# Swapping side chains on a minibinder for a FixH family protein

The starting design is a helical minibinder of 63 residues, set against a patch of loops on a FixH family protein from Methylobacterium. All structures here are computed, and every effect on binding comes from calculation rather than experiment.

Target sequence: MGTGVALASSFSRGSSDPYAFELVEREVKQGYGTTILVRLVDERTGKVVPDAVLFISRIDMSPHGMAAMTAPLELQADTMPGYYRFETDLSMEGAWALTLAAKIPGHPNPIQRRLVLQAVP

Starting binder sequence: NFYLENNRDYPREDVEAHLDFLRTETPGILASLDRMPPARQIHLFRRLLEAFLVERRAQGAAQ

This is the structural model for those sequences.
């Protein structure tokens, strides 16, 4: 990864490549020890991408204009290829944005995607 | 007001702006805070206030 400007130009920007992260459930429980499950899919084939390496994961309350309100994310080792299970502590109910970046073998640039999920009581 | 009394180290107008924001734009968050014990209300309100003020400064600088 390069400097700030170079970083922006290094990431794949969306609809021109076929990769999407998908939330398995878009609503999760507000509280400690909440699980978030995500999978990476090649939209042209419908198949899971089994060998990507995540290198950025962040969750915050930017959907409510409070992006500095973050929560811990801990990626768990016990998932199937192409699935990513996080343990988190979502202290507030409401919308949270999950930002993920991954390197896919054979793809020239890393991908970055943003997903919005709901923390419910 | 409980949040005003417990955040006197911030300008009153900033705390009031945040309360207005929570009440009008994110009433579910305010309702969730109201269900918590007072010590947790103070702690989380403060984290949300800081995030709110960071966002406002960023928006002002972009304009």

The binder's helix 4 lays L44, R47, L48, A51 and E55 across the target's loops, where it meets the methionines M66, M69 and M92. From helix 3 and the neighboring loops, binder T26 and I29 reach target H64, while L33 and M36 touch target M92. Binder S32 rests against target E93, with which R35 forms a salt bridge.

Each step makes one or more swaps in the binder and is compared with the running best, initially the starting design.

## Step 1: R35K and R47K

Binder R35 pairs with target E93, while R47 lies against target M69 and hydrogen bonds to the backbone of T70. Changing both to lysine gives a large predicted loss, with no reliable placement on the target. Lysine keeps the charge, so arginine's reach or its flat hydrogen-bonding group may matter at one or both sites.

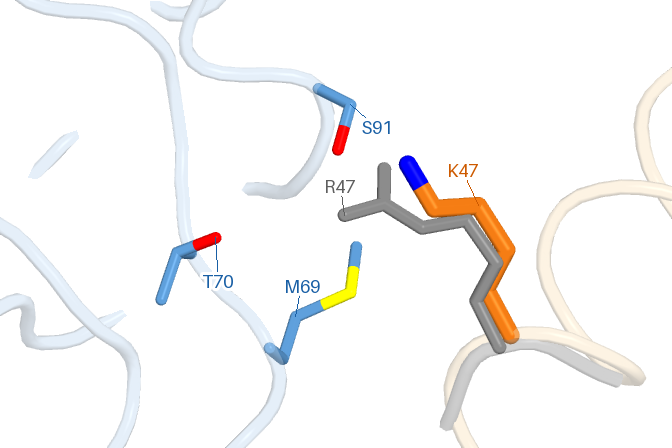
R47K beside target M69, T70 and S91, with the old side chain gray, the new one orange and target residues blue. The close-ups each come from a single predicted structure, whose polar contacts are dashed; the text counts only contacts that most of the models share.

## Step 2: S32R and L48S

Binder S32 touches target E93, and L48 sits among target M66, M69 and M92. The swaps are predicted to impair binding severely, and the arrangement of the complex becomes uncertain. Serine probably leaves a gap among the methionines, though the bulky arginine could also contribute.

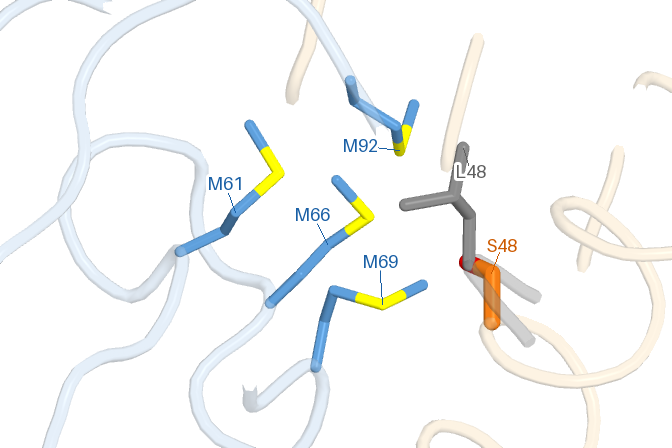
L48S with target M61, M66, M69 and M92.

## Step 3: L44N, R47H, L48I and E55D

These swaps run along helix 4, where L44 touches target S91 and M92, R47 meets M69 and T70, L48 contacts the methionines and E55 touches G65. A large predicted loss follows. The variant finds no dependable fit, and the cause cannot be traced to any one swap.

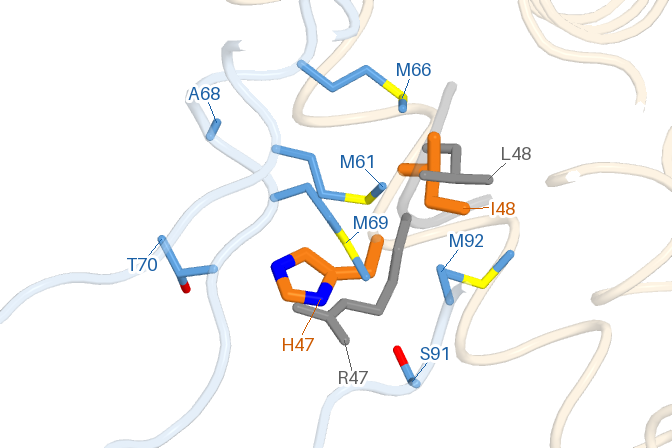
L48I and R47H near target M66, M69, T70 and M92.

## Step 4: F21T, L44Q, R47L and E55S

Binder F21, in helix 2, grazes target H64 and M66. It changes along with the residues facing target S91 and M92 (L44), M69 and T70 (R47), and G65 (E55). The set is predicted to impair binding greatly, leaving the binder's position unresolved. Leucine cannot supply arginine's side-chain hydrogen bond, one of several possible causes.

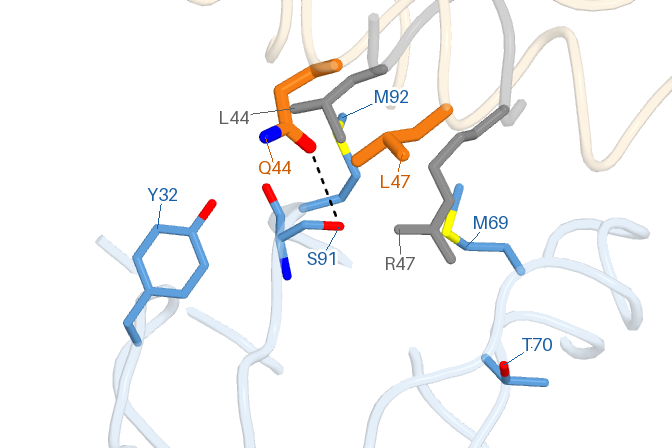
L44Q and R47L near target M69, T70, S91 and M92.

## Step 5: F21V

Here F21, with its light contact to target H64 and M66, changes alone. The result is a predicted loss, and no trustworthy complex emerges. So slight a contact hardly explains this; the ring may also support the binder's own fold.

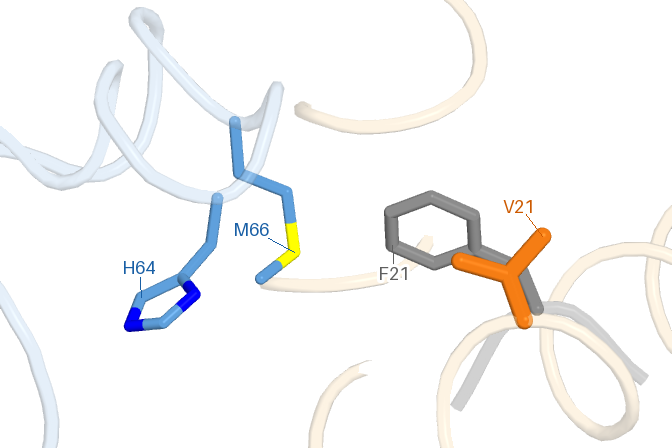
F21V beside target H64 and M66.

## Step 6: T26N

Binder T26 sits in a loop against target H64. Asparagine here is predicted to improve binding greatly. It keeps the contact and adds hydrogen bonds to both the side chain and the backbone of H64. Its amide reaches farther than threonine's hydroxyl and can both donate and accept, which likely suits this polar spot. The variant becomes the running best.

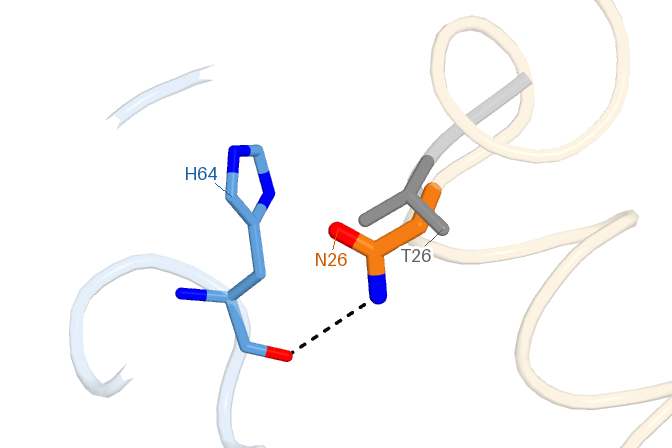
T26N beside target H64.

## Step 7: L44D

Binder L44 covers target S91 and M92. Aspartate alone brings a large predicted loss, with no convincing placement of the binder. A short, charged side chain is probably a poor partner for methionine, and burying a carboxylate is costly.

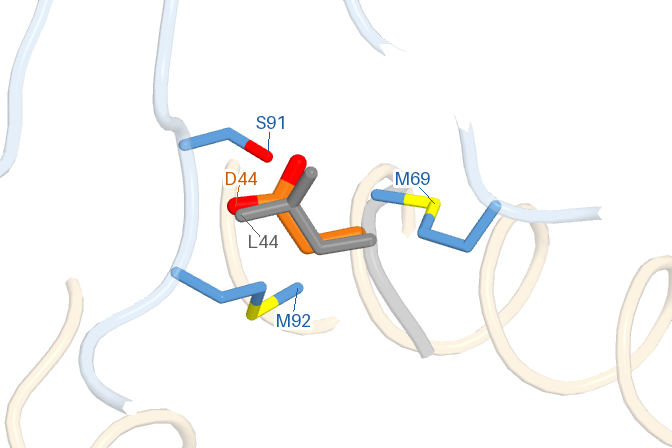
L44D with target M69, S91 and M92.

## Step 8: F52L

Binder F52, in helix 4, only brushes target M66. Leucine is predicted to impair binding sharply, although it still brushes M66 and now target G65 too. These contacts do not explain the result. The ring may help hold the binder's helices in place.

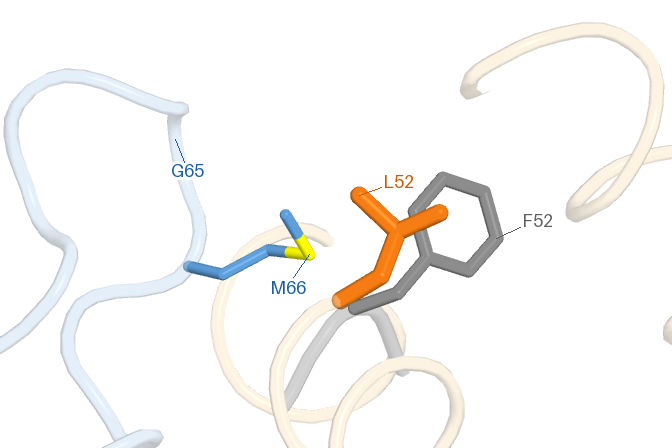
F52L beside target G65 and M66.

## Step 9: H18F and E25R

In helix 2, binder H18 lightly touches target M66, and E25 has no lasting target contact. The pair yields a predicted gain. F18 settles firmly against M66, while R25 stays clear of the target. A nonpolar ring suits methionine and is the likelier cause, though neither swap is tested alone. Both join T26N in the running best.

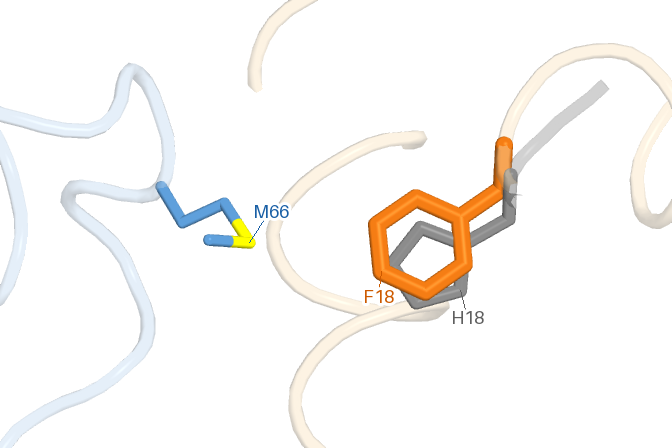
H18F beside target M66.

## Step 10: F21M and L44V

In the running best, F21 now rests against target M66, and L44 still covers target S91 and M92. These swaps are predicted to impair binding. M21 keeps its contact, but V44 only skims its partners, perhaps because it is too short. New hydrogen bonds from binder S32 to target E93 and from binder R47 to target S91 do not make up the difference.

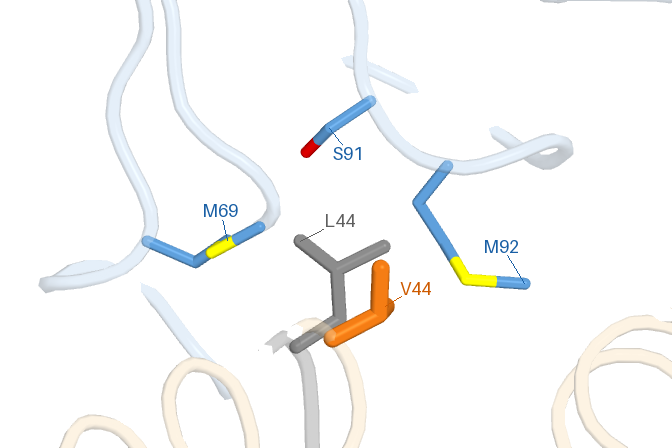
L44V with target M69, S91 and M92.

## Step 11: L33M and R40Y

Binder L33 presses against target M92, and R40, in helix 4, grazes target Q30, Y32 and S91. The predicted loss is large. M33 makes only faint contact with M92, Y40 keeps just a light touch on S91, and binder L44 loses its packing against S91. Together the swaps seem to loosen this side of the interface.

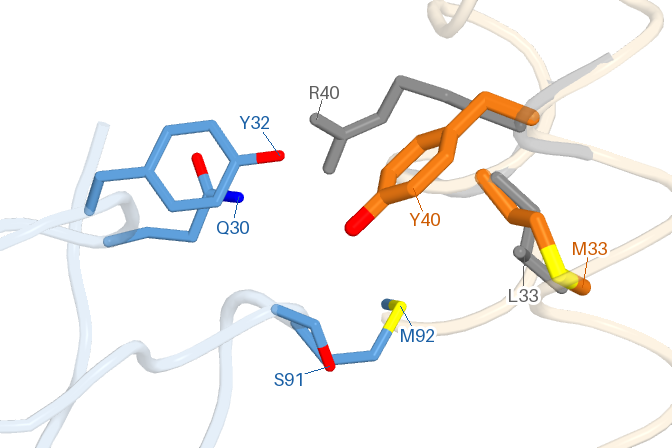
L33M and R40Y with target Q30, Y32, S91 and M92.

## Step 12: I29Y, L44S, R47H and A51V

Binder I29 touches target H64 and M92, and A51 fits against target M66, A68 and M69. They change with L44, the partner of S91 and M92, and R47, the partner of M69 and T70. Binding is predicted to be greatly impaired, and the binder has no clear position. Crowding at 29 and 51, or lost contact at 44 and 47, could be responsible.

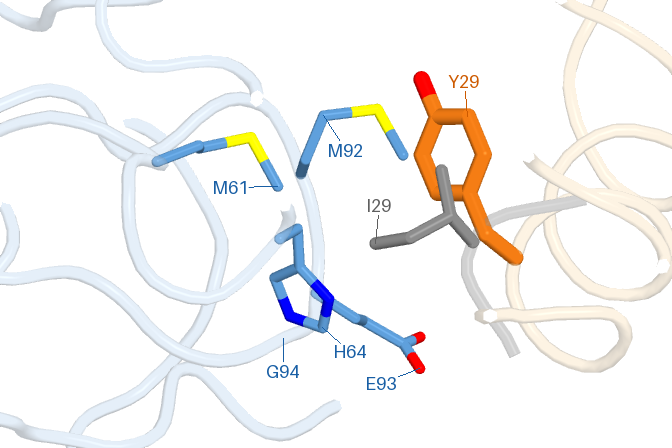
I29Y, overlaid on the earlier design's pose, near target M61, H64, M92 and E93.

## Step 13: Y3F, F21Y, D34L and A58K

Of these binder residues, only F21 has a steady target contact, with M66. The combination is predicted to improve binding. Y21 hydrogen bonds to the backbone of target H64, while the other new residues remain away from the target. Binder N26 gives up its own bond to that backbone, I29 loses target M92, and V54 loses target A68.

Tyrosine keeps an aromatic ring and adds a hydroxyl, making it a plausible but unisolated source of the gain. All four swaps enter the running best.

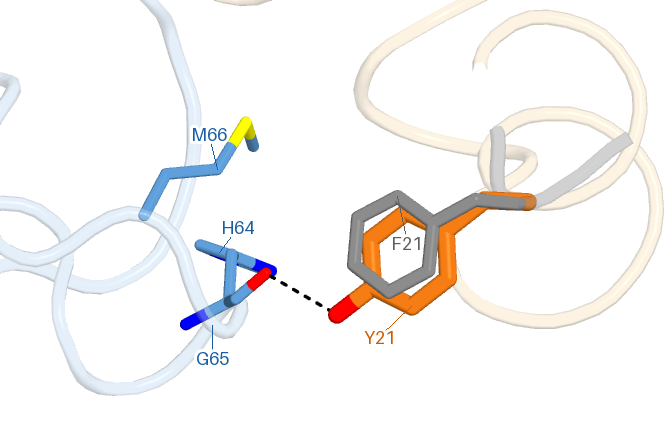
F21Y with target H64, G65 and M66.

## Step 14: N26S, I29Y, R47A and E55D

Binder N26 hydrogen bonds to target H64, which I29 also touches. R47 holds target M69 and T70, and E55 now just grazes target G65 and A67. A large predicted loss results, without a credible docking arrangement. Shortening N26 and R47 probably sacrifices their hydrogen bonds, though the other swaps may share the blame.

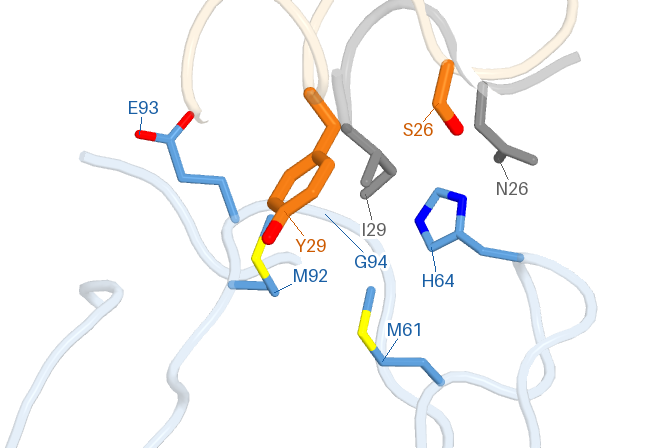
I29Y and N26S, overlaid on the earlier design's pose, near target M61, H64 and M92.

## Step 15: A51K

The methyl group of binder A51 nestles against target M66, A68 and M69. Lysine is predicted to impair binding severely, and the complex cannot be modelled with confidence. The helix likely approaches too closely here to admit a long, charged side chain.

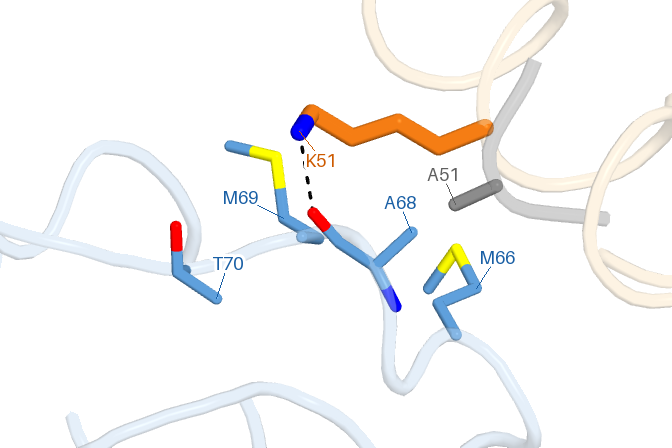
A51K with target M66, A68, M69 and T70.

## Step 16: N26Q, S32T, L44I and A51M

Binder N26 and S32 hydrogen bond to target H64 and E93, respectively. L44 covers target S91 and M92, and A51 faces M66, A68 and M69. The outcome is a large predicted loss, with the binding position in doubt. Methionine at 51 may crowd the target despite being nonpolar, but the other swaps, though chemically mild, could also disturb the fit.

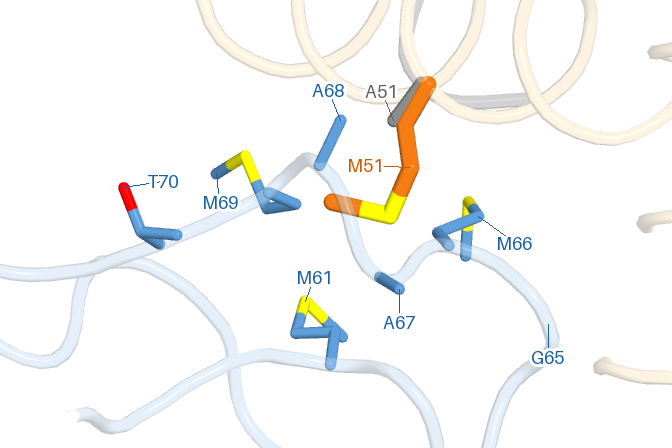
A51M, overlaid on the earlier design's pose, near target M66, A68 and M69.

## Step 17: L48I and F52S

Binder L48 contacts target M66, M69 and M92, and F52 brushes M66. Together the swaps are predicted to impair binding greatly. I48 keeps the same partners, while S52 only grazes target G65. Binder E55 gains contact with G65, and M36 loses target M92. Given step 8, removing the ring at 52 is a likely cause, although isoleucine is not cleared.

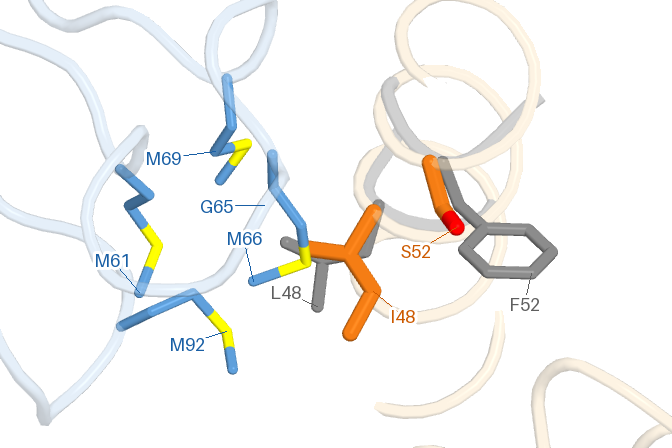
L48I and F52S with target G65, M66, M69 and M92.

## Step 18: S32I, L44E, A51R and E55A

Binder S32 bonds to target E93, L44 covers S91 and M92, A51 sits against M66, A68 and M69, and E55 skims G65 and A67. The predicted loss is large, and no reliable complex forms in the model. The charges at 44 and 51 echo steps 7 and 15, and isoleucine also lacks serine's hydroxyl.

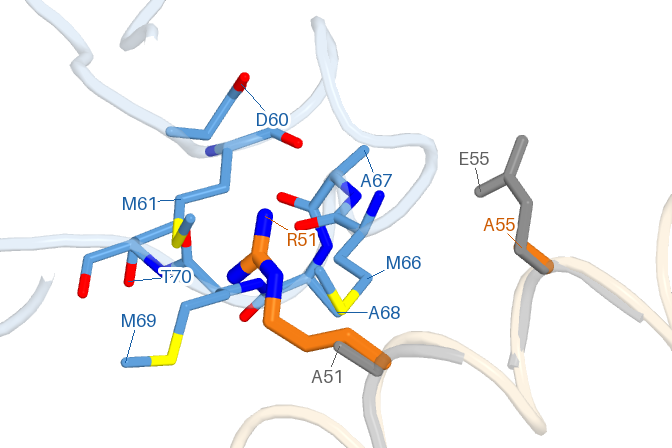
A51R and E55A, overlaid on the earlier design's pose, near target M66, A67, A68 and M69.

## The resulting design

The best design overall comes from step 13 and carries Y3F, H18F, F21Y, E25R, T26N, D34L and A58K. Its interface is modelled with confidence, and its predicted gain over the start is large.

Final binder sequence: NFFLENNRDYPREDVEAFLDYLRTRNPGILASLLRMPPARQIHLFRRLLEAFLVERRKQGAAQ

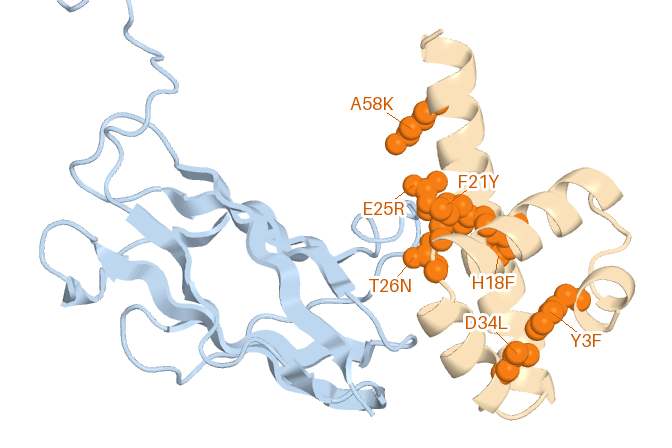
The whole final complex, with the target pale blue, the binder pale orange and side chains that differ from the start as orange spheres.

## What this target wants from a binder

The predictions favor nonpolar cover for the target's methionines: binder F18 against M66, L33 and M36 against M92, L44 against S91 and M92, and L48 among M66, M69 and M92. They favor a small residue at binder position 51, where helix 4 lies close to the target, and aromatic rings at 21 and 52, even though F52 makes little direct contact.

Around this core, they favor well-placed polar groups. Target H64 takes hydrogen bonds from binder N26 and Y21, with I29 alongside. Target E93 pairs with binder S32 and R35, and the backbone of target T70 with binder R47. Support is most direct for N26, since the others change only in combination.

The predictions argue against charge or shorter side chains at binder position 44, bulk at 51, and loss of the ring at 21 or 52. Even swaps that preserve charge or nonpolar character call for caution, as shape and reach appear to matter as well.